Designing a nanobody against Flavobacterium micrococcal nuclease

Target, micrococcal nuclease from Flavobacterium: MKKNLLLLFLVFASVVSAQEATPTIENINSFEGKTITICEKVTGVHETKGENVILNFGKAYPNNAFSIIIFKRDREKFSYNPLEFLNEKTICITGTVIMYKGKPEIVIKYESEIVIK

Starting nanobody, numbered sequentially along the chain: EVQLVESGGGVVQPGGSLRLSCAASGSTFTILNSAWYRQAPGKQRELVALIQPTGNTASADSVKGRFTISRVNAKDTVYLQMNSLRPEDTALYYCYMSVLLRGRPEKYWGQGTLVTVSS

All structures here are computed, so every effect on binding is a prediction rather than a measurement.

Step 1. Relative to the starting nanobody, T54→N in CDR2 makes the predicted interaction with the target much weaker. T54 only grazes the target's V115, yet with asparagine the complex can no longer be modeled reliably. Threonine's branched side chain may help shape the loop, but so faint a contact does not explain the loss. The starting design remains the current lead.

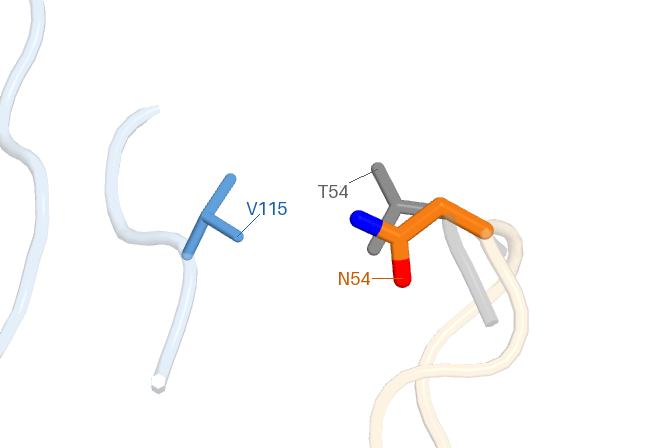
T54→N beside the target's V115, with the old side chain in gray, the new one in orange and target residues in blue. Each close-up shows one of several predicted models, with close polar atoms joined by dashes; the text counts only contacts that most of the models share.

Step 2. With L50→F, also in CDR2, the binder is predicted to fall far short of the current lead. L50 lies against two aromatic residues of the target, Y80 and F85, whereas the phenylalanine variant finds no dependable binding position. A ring suits this hydrophobic surface chemically, so the trouble is probably shape: it is larger and flatter than the leucine it replaces.

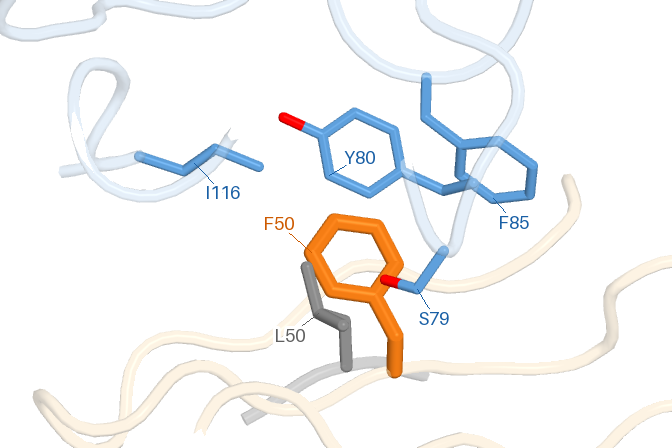
L50→F with the target's S79, Y80, F85 and I116.

Step 3. With Y96→F in CDR3, the binder may well hold the target more tightly. The tyrosine both rests on the target's S79 and hydrogen-bonds to it. Phenylalanine gives up the bond but keeps the ring contact, and the binder's N56 gains a contact with target I116. Perhaps the hydroxyl costs more to strip of water than its bond repays. This variant becomes the current lead.

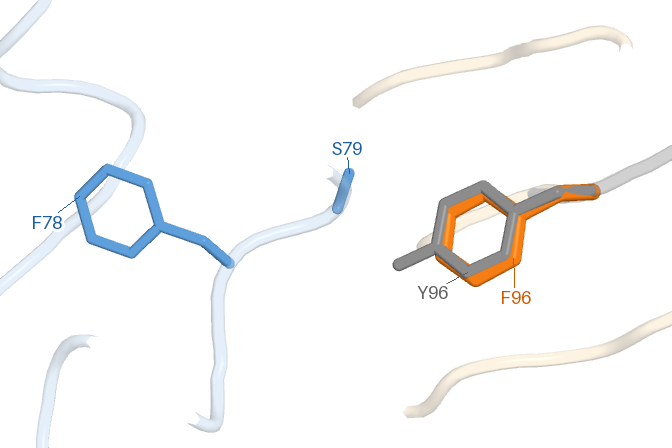
Y96→F with the target's F78 and S79.

Step 4. Against the current lead, K107→R in CDR3 weakens the predicted interaction. The lysine lies along the target's K77 and donates hydrogen bonds to the backbone of E76 and F78, where a helix gives way to a loop. Arginine keeps the K77 contact and the bond to F78 but loses the one to E76. The charge is the same, so lysine's compact tip probably fits between the two carbonyls better than a broad guanidinium. K107 stays.

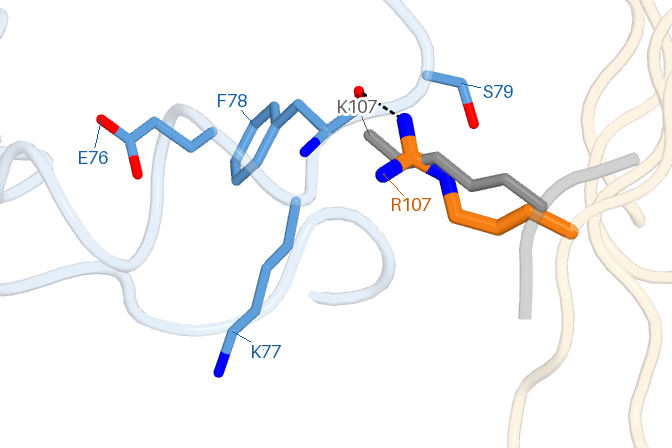
K107→R with the target's E76, K77, F78 and S79.

Step 5. Carrying T57→F in CDR2, the binder is predicted to outperform the current lead. The threonine has no consistent contact with the target, and the phenylalanine just brushes target I116. A little extra hydrophobic cover at this strand could help, although the contact is too slight to account for the gain with any certainty. F57 joins F96 in the current lead.

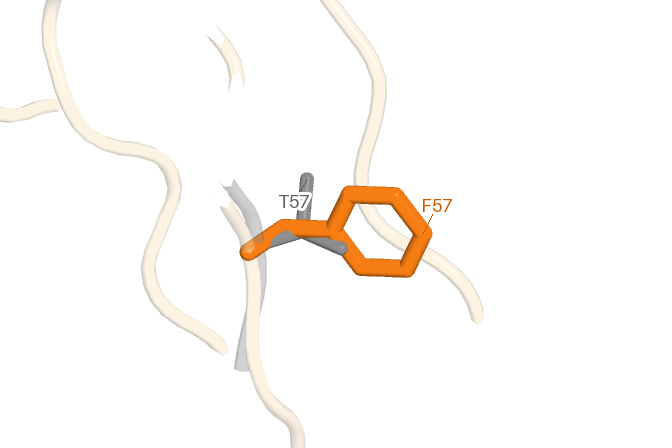
T57→F, with no target residue close enough to be drawn.

Step 6. With S59→L in CDR2, the binder is expected to grip the target far less well. Serine and leucine both make only glancing contact with the target's F85 and K89. The visible difference is elsewhere, as the binder's N33 stops resting against target S79. The larger side chain may shift how the nanobody sits, but the local contacts do not explain the drop. S59 is retained.

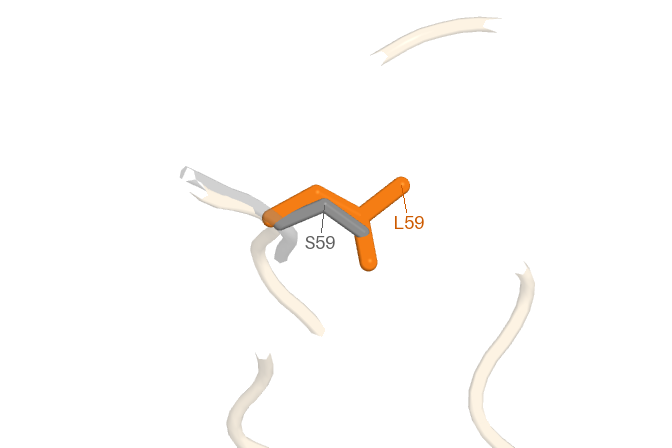
S59→L, with no target residue near enough to appear.

Step 7. Compared with the current lead, N33→Y in CDR1 makes the modeled interaction much weaker. N33 sits against the target's S79 and hydrogen-bonds to both S79 and E111, and with tyrosine there is no trustworthy model of the complex. A short amide can serve two nearby partners at once. A long aromatic side chain probably overshoots them and crowds the loop, so N33 stays.

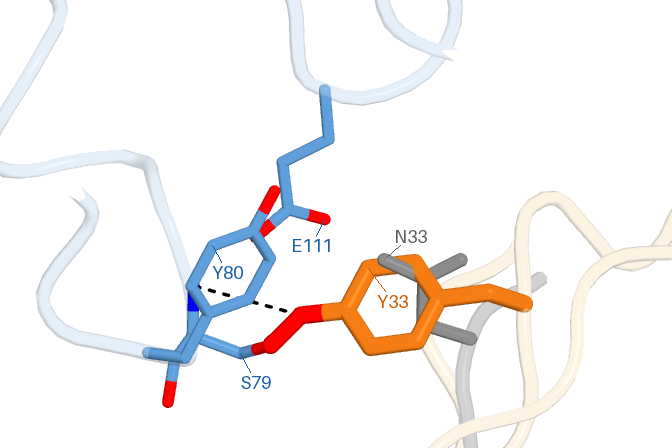
N33→Y with the target's S79, Y80 and E111.

Step 8. With T28→S in CDR1, the binder's predicted performance is much like that of the current lead. Neither residue makes a lasting contact with the target. The change removes a methyl group and keeps the hydroxyl, and outside the interface that seems to matter little. The current lead keeps T28.

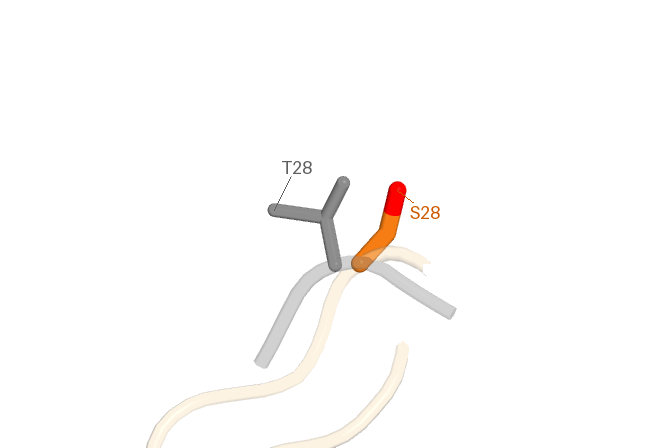
T28→S, with no target residue within drawing range.

Step 9. With N56→P in CDR2, the binder is likely to bind far less tightly. N56 lies against the target's V115 and hydrogen-bonds to the backbone of I116, on the last strand of the target sequence. Proline loses both interactions and touches target K117 instead. It has no hydrogen-bond donor and it constrains the loop backbone, and either could contribute. The change is dropped.

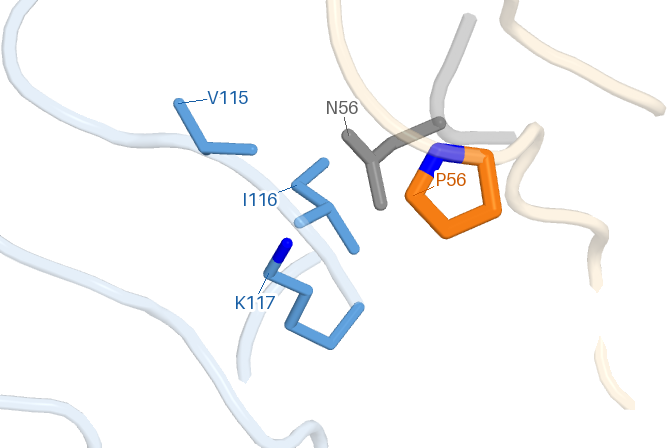
N56→P with the target's V115, I116 and K117.

Step 10. Relative to the current lead, S59→Y greatly weakens the predicted interaction. The serine is at the fringe of the target's F85 and K89, and with tyrosine the nanobody has no well-defined position on the target. Together with the leucine result, this suggests that position 59 tolerates bulk poorly, even though the serine touches so little. S59 stays.

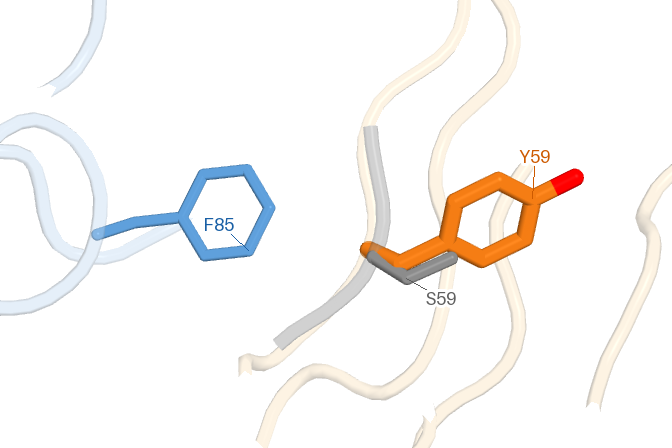
S59→Y beside the target's F85.

Step 11. With Q52→Y in CDR2, the binder is predicted to do far worse than the current lead. Q52 hydrogen-bonds to the backbone of target I114 and I116 while lying against V115 and I116. The tyrosine variant gives no convincing complex. Glutamine's amide carries both a donor and an acceptor, a good match for an exposed strand edge, and a rigid phenol probably cannot reproduce that pairing. Q52 is kept.

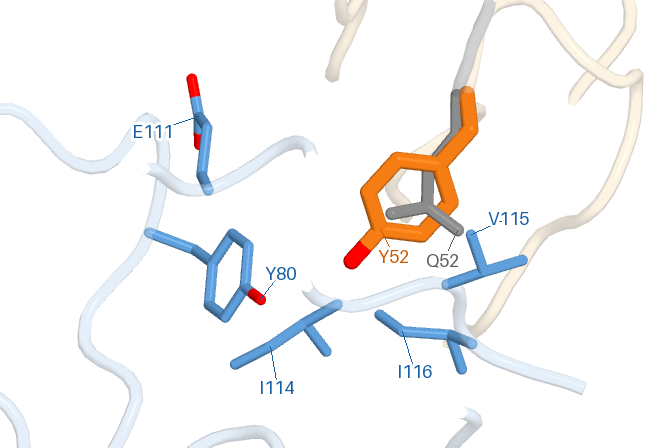
Q52→Y, with the variant laid onto the earlier design's pose, beside the target's Y80, E111, I114, V115 and I116.

Step 12. With F96→M in CDR3, the binder may well hold the target less tightly. Methionine still rests on the target's S79, as phenylalanine does, but the binder's N33 loses its close fit against that serine. A flexible chain may support this cluster less well than a flat ring. Of the three residues seen at position 96, the aromatic one without a hydroxyl fares best, and it stays.

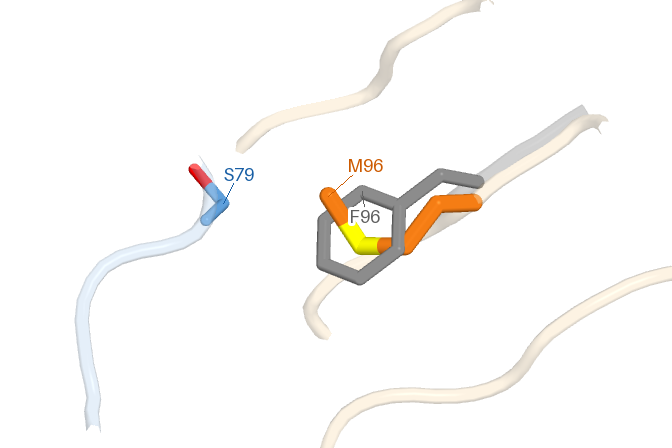
F96→M beside the target's S79.

Step 13. Against the current lead, A58→V in CDR2 makes the computed interaction much weaker. In the current lead, the alanine sits against the target's F85 and K89; with valine, no reliable bound arrangement emerges. The chains are presumably so close here that two more methyl groups cannot fit, however well they would suit the F85 ring chemically. The change is not kept.

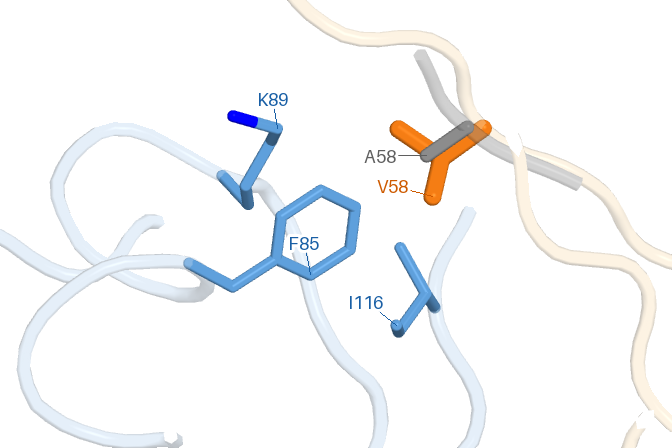
A58→V with the target's F85, K89 and I116.

Step 14. Carrying L50→V, the binder is predicted to trail the current lead by a wide margin. Leucine contacts the target's Y80 and F85, while the valine variant cannot be placed on the target with confidence. Valine is shorter and branches closer to the backbone, so it may fail to reach the two rings. With a larger and a smaller hydrophobic residue both faring badly, this site appears to select for leucine's shape. L50 remains.

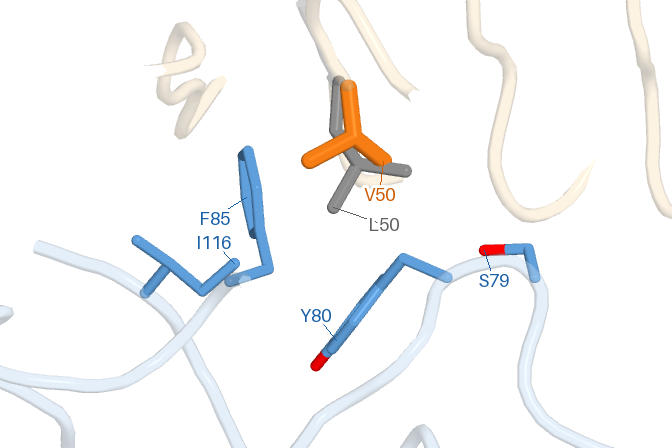
L50→V with the target's S79, Y80, F85 and I116.

Step 15. With N56→I, the binder is expected to bind much less tightly. The asparagine combines contact with target V115 and a hydrogen bond to the I116 backbone, and isoleucine leaves the binding position unresolved. A hydrophobic residue might seem a natural partner for V115, but, like proline, isoleucine has no polar group on its side chain, which may be what this spot needs. N56 stays.

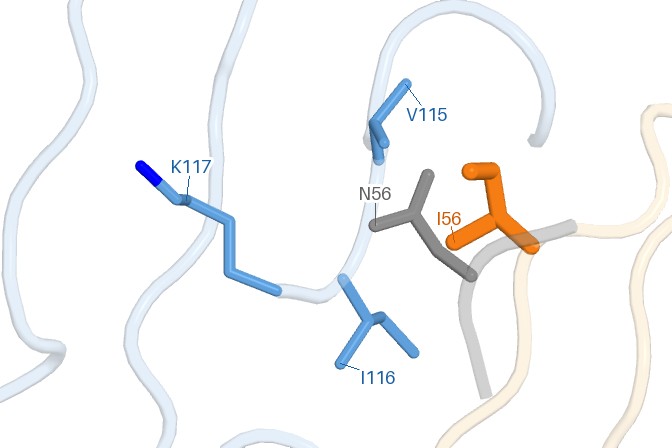
N56→I with the target's V115, I116 and K117.

Step 16. Relative to the current lead, N56→D makes the predicted interaction neither stronger nor weaker. Aspartate keeps the contact with target V115 and loses the hydrogen bond to the I116 backbone, but it now lies against target K117 and forms a salt bridge with it. One polar link apparently compensates for the other. All the variants here fit a preference for a short polar side chain that can anchor to the target. The current lead keeps N56.

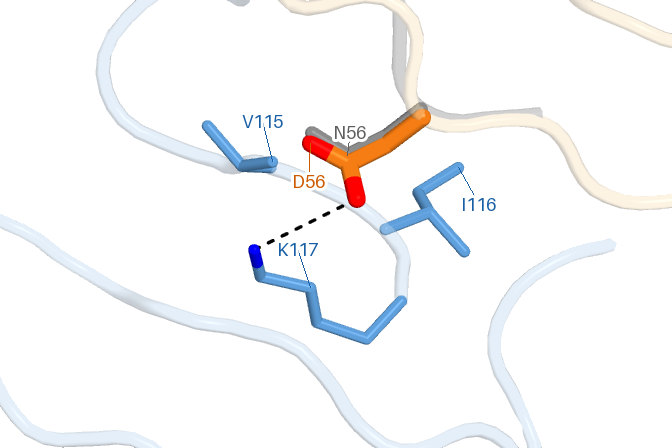
N56→D with the target's V115, I116 and K117.

Step 17. With A58→G, the binder is predicted to outperform the current lead. Alanine presses against the target's F85 and K89, whereas glycine only skims F85, K89 and I116. Less contact is the better arrangement here, which agrees with the valine result if space is limiting. Removing the methyl may let this stretch of backbone settle closer to the target, and glycine's flexibility could also help. G58 is carried forward with F57 and F96.

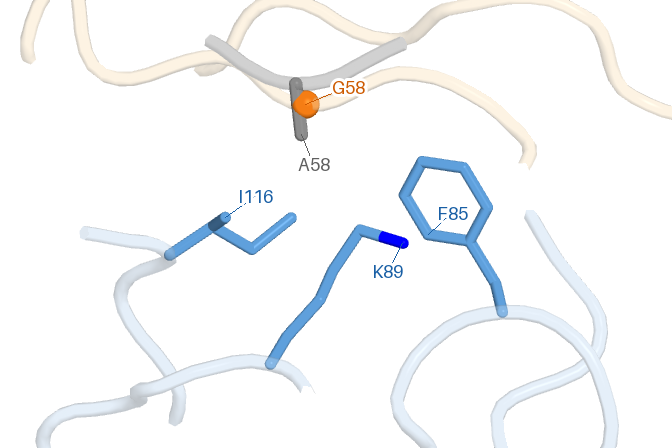
A58→G with the target's F85, K89 and I116.

Step 18. With T28→S, now on the G58 background, the binder may well bind just as before. Again, neither threonine nor serine has a persistent contact with the target, so the change in CDR2 does not seem to have given this CDR1 position a role. T28 is retained.

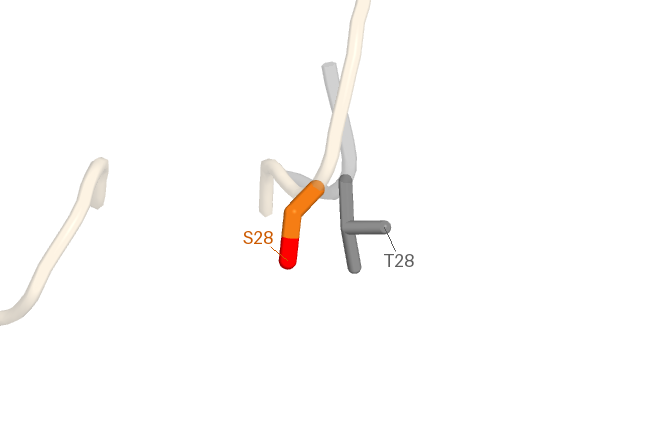
T28→S, with no target residue close enough to be shown.

Step 19. Compared with the current lead, R102→G in CDR3 leaves the predicted interaction essentially unchanged. Neither residue engages the target consistently. Losing a long, charged side chain at no apparent cost suggests that this part of the loop contributes little to recognition. The current lead keeps R102.

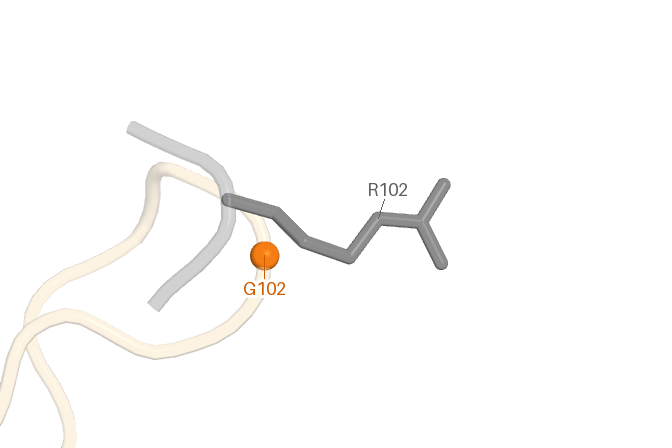
R102→G, with no target residue near enough to be drawn.

The best design overall is the one from step 17, combining T57→F, A58→G and Y96→F. It is predicted to bind far better than the starting nanobody, and its interface is modeled with confidence.

Final nanobody: EVQLVESGGGVVQPGGSLRLSCAASGSTFTILNSAWYRQAPGKQRELVALIQPTGNFGSADSVKGRFTISRVNAKDTVYLQMNSLRPEDTALYYCFMSVLLRGRPEKYWGQGTLVTVSS

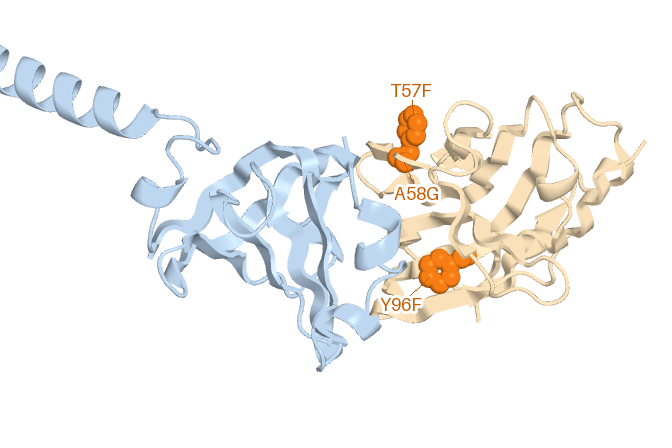
The whole final complex, with the target in pale blue, the binder in pale orange and the side chains that differ from the start as orange spheres.

The predictions favor a binder that meets the target's loop around S79 with well-placed polar groups and a nonpolar ring. On the nanobody, N33 hydrogen-bonds to target S79 and E111, and framework Y37 to the S79 backbone, while position 96 does best as phenylalanine, ahead of both tyrosine and methionine. At binder position 107, lysine is preferred to arginine, apparently because it reaches the backbone of both E76 and F78 on the target.

The target's Y80 and F85 call for hydrophobic side chains of the right shape, supplied by the binder's L47 and L50, though only L50 is probed by changes. The target strand from I114 to I116 calls for backbone hydrogen bonds, supplied by the binder's Q52 and N56; aspartate does about as well at 56, pairing with target K117 instead. Next along CDR2, the models favor phenylalanine at 57, for reasons that remain unclear, and small residues beyond it: glycine at 58 and serine at 59, whose backbone hydrogen-bonds to target K89 in the final complex.

In the binder, the predictions argue against added bulk at 33, 52, 58 and 59, phenylalanine or valine at 50, proline or isoleucine at 56, and asparagine at 54. Positions 28 and 102 tolerate the changes tried but gain nothing from them. Light contact is no guarantee that a position is free to vary, and this target appears to reward a close fit more than a larger side chain.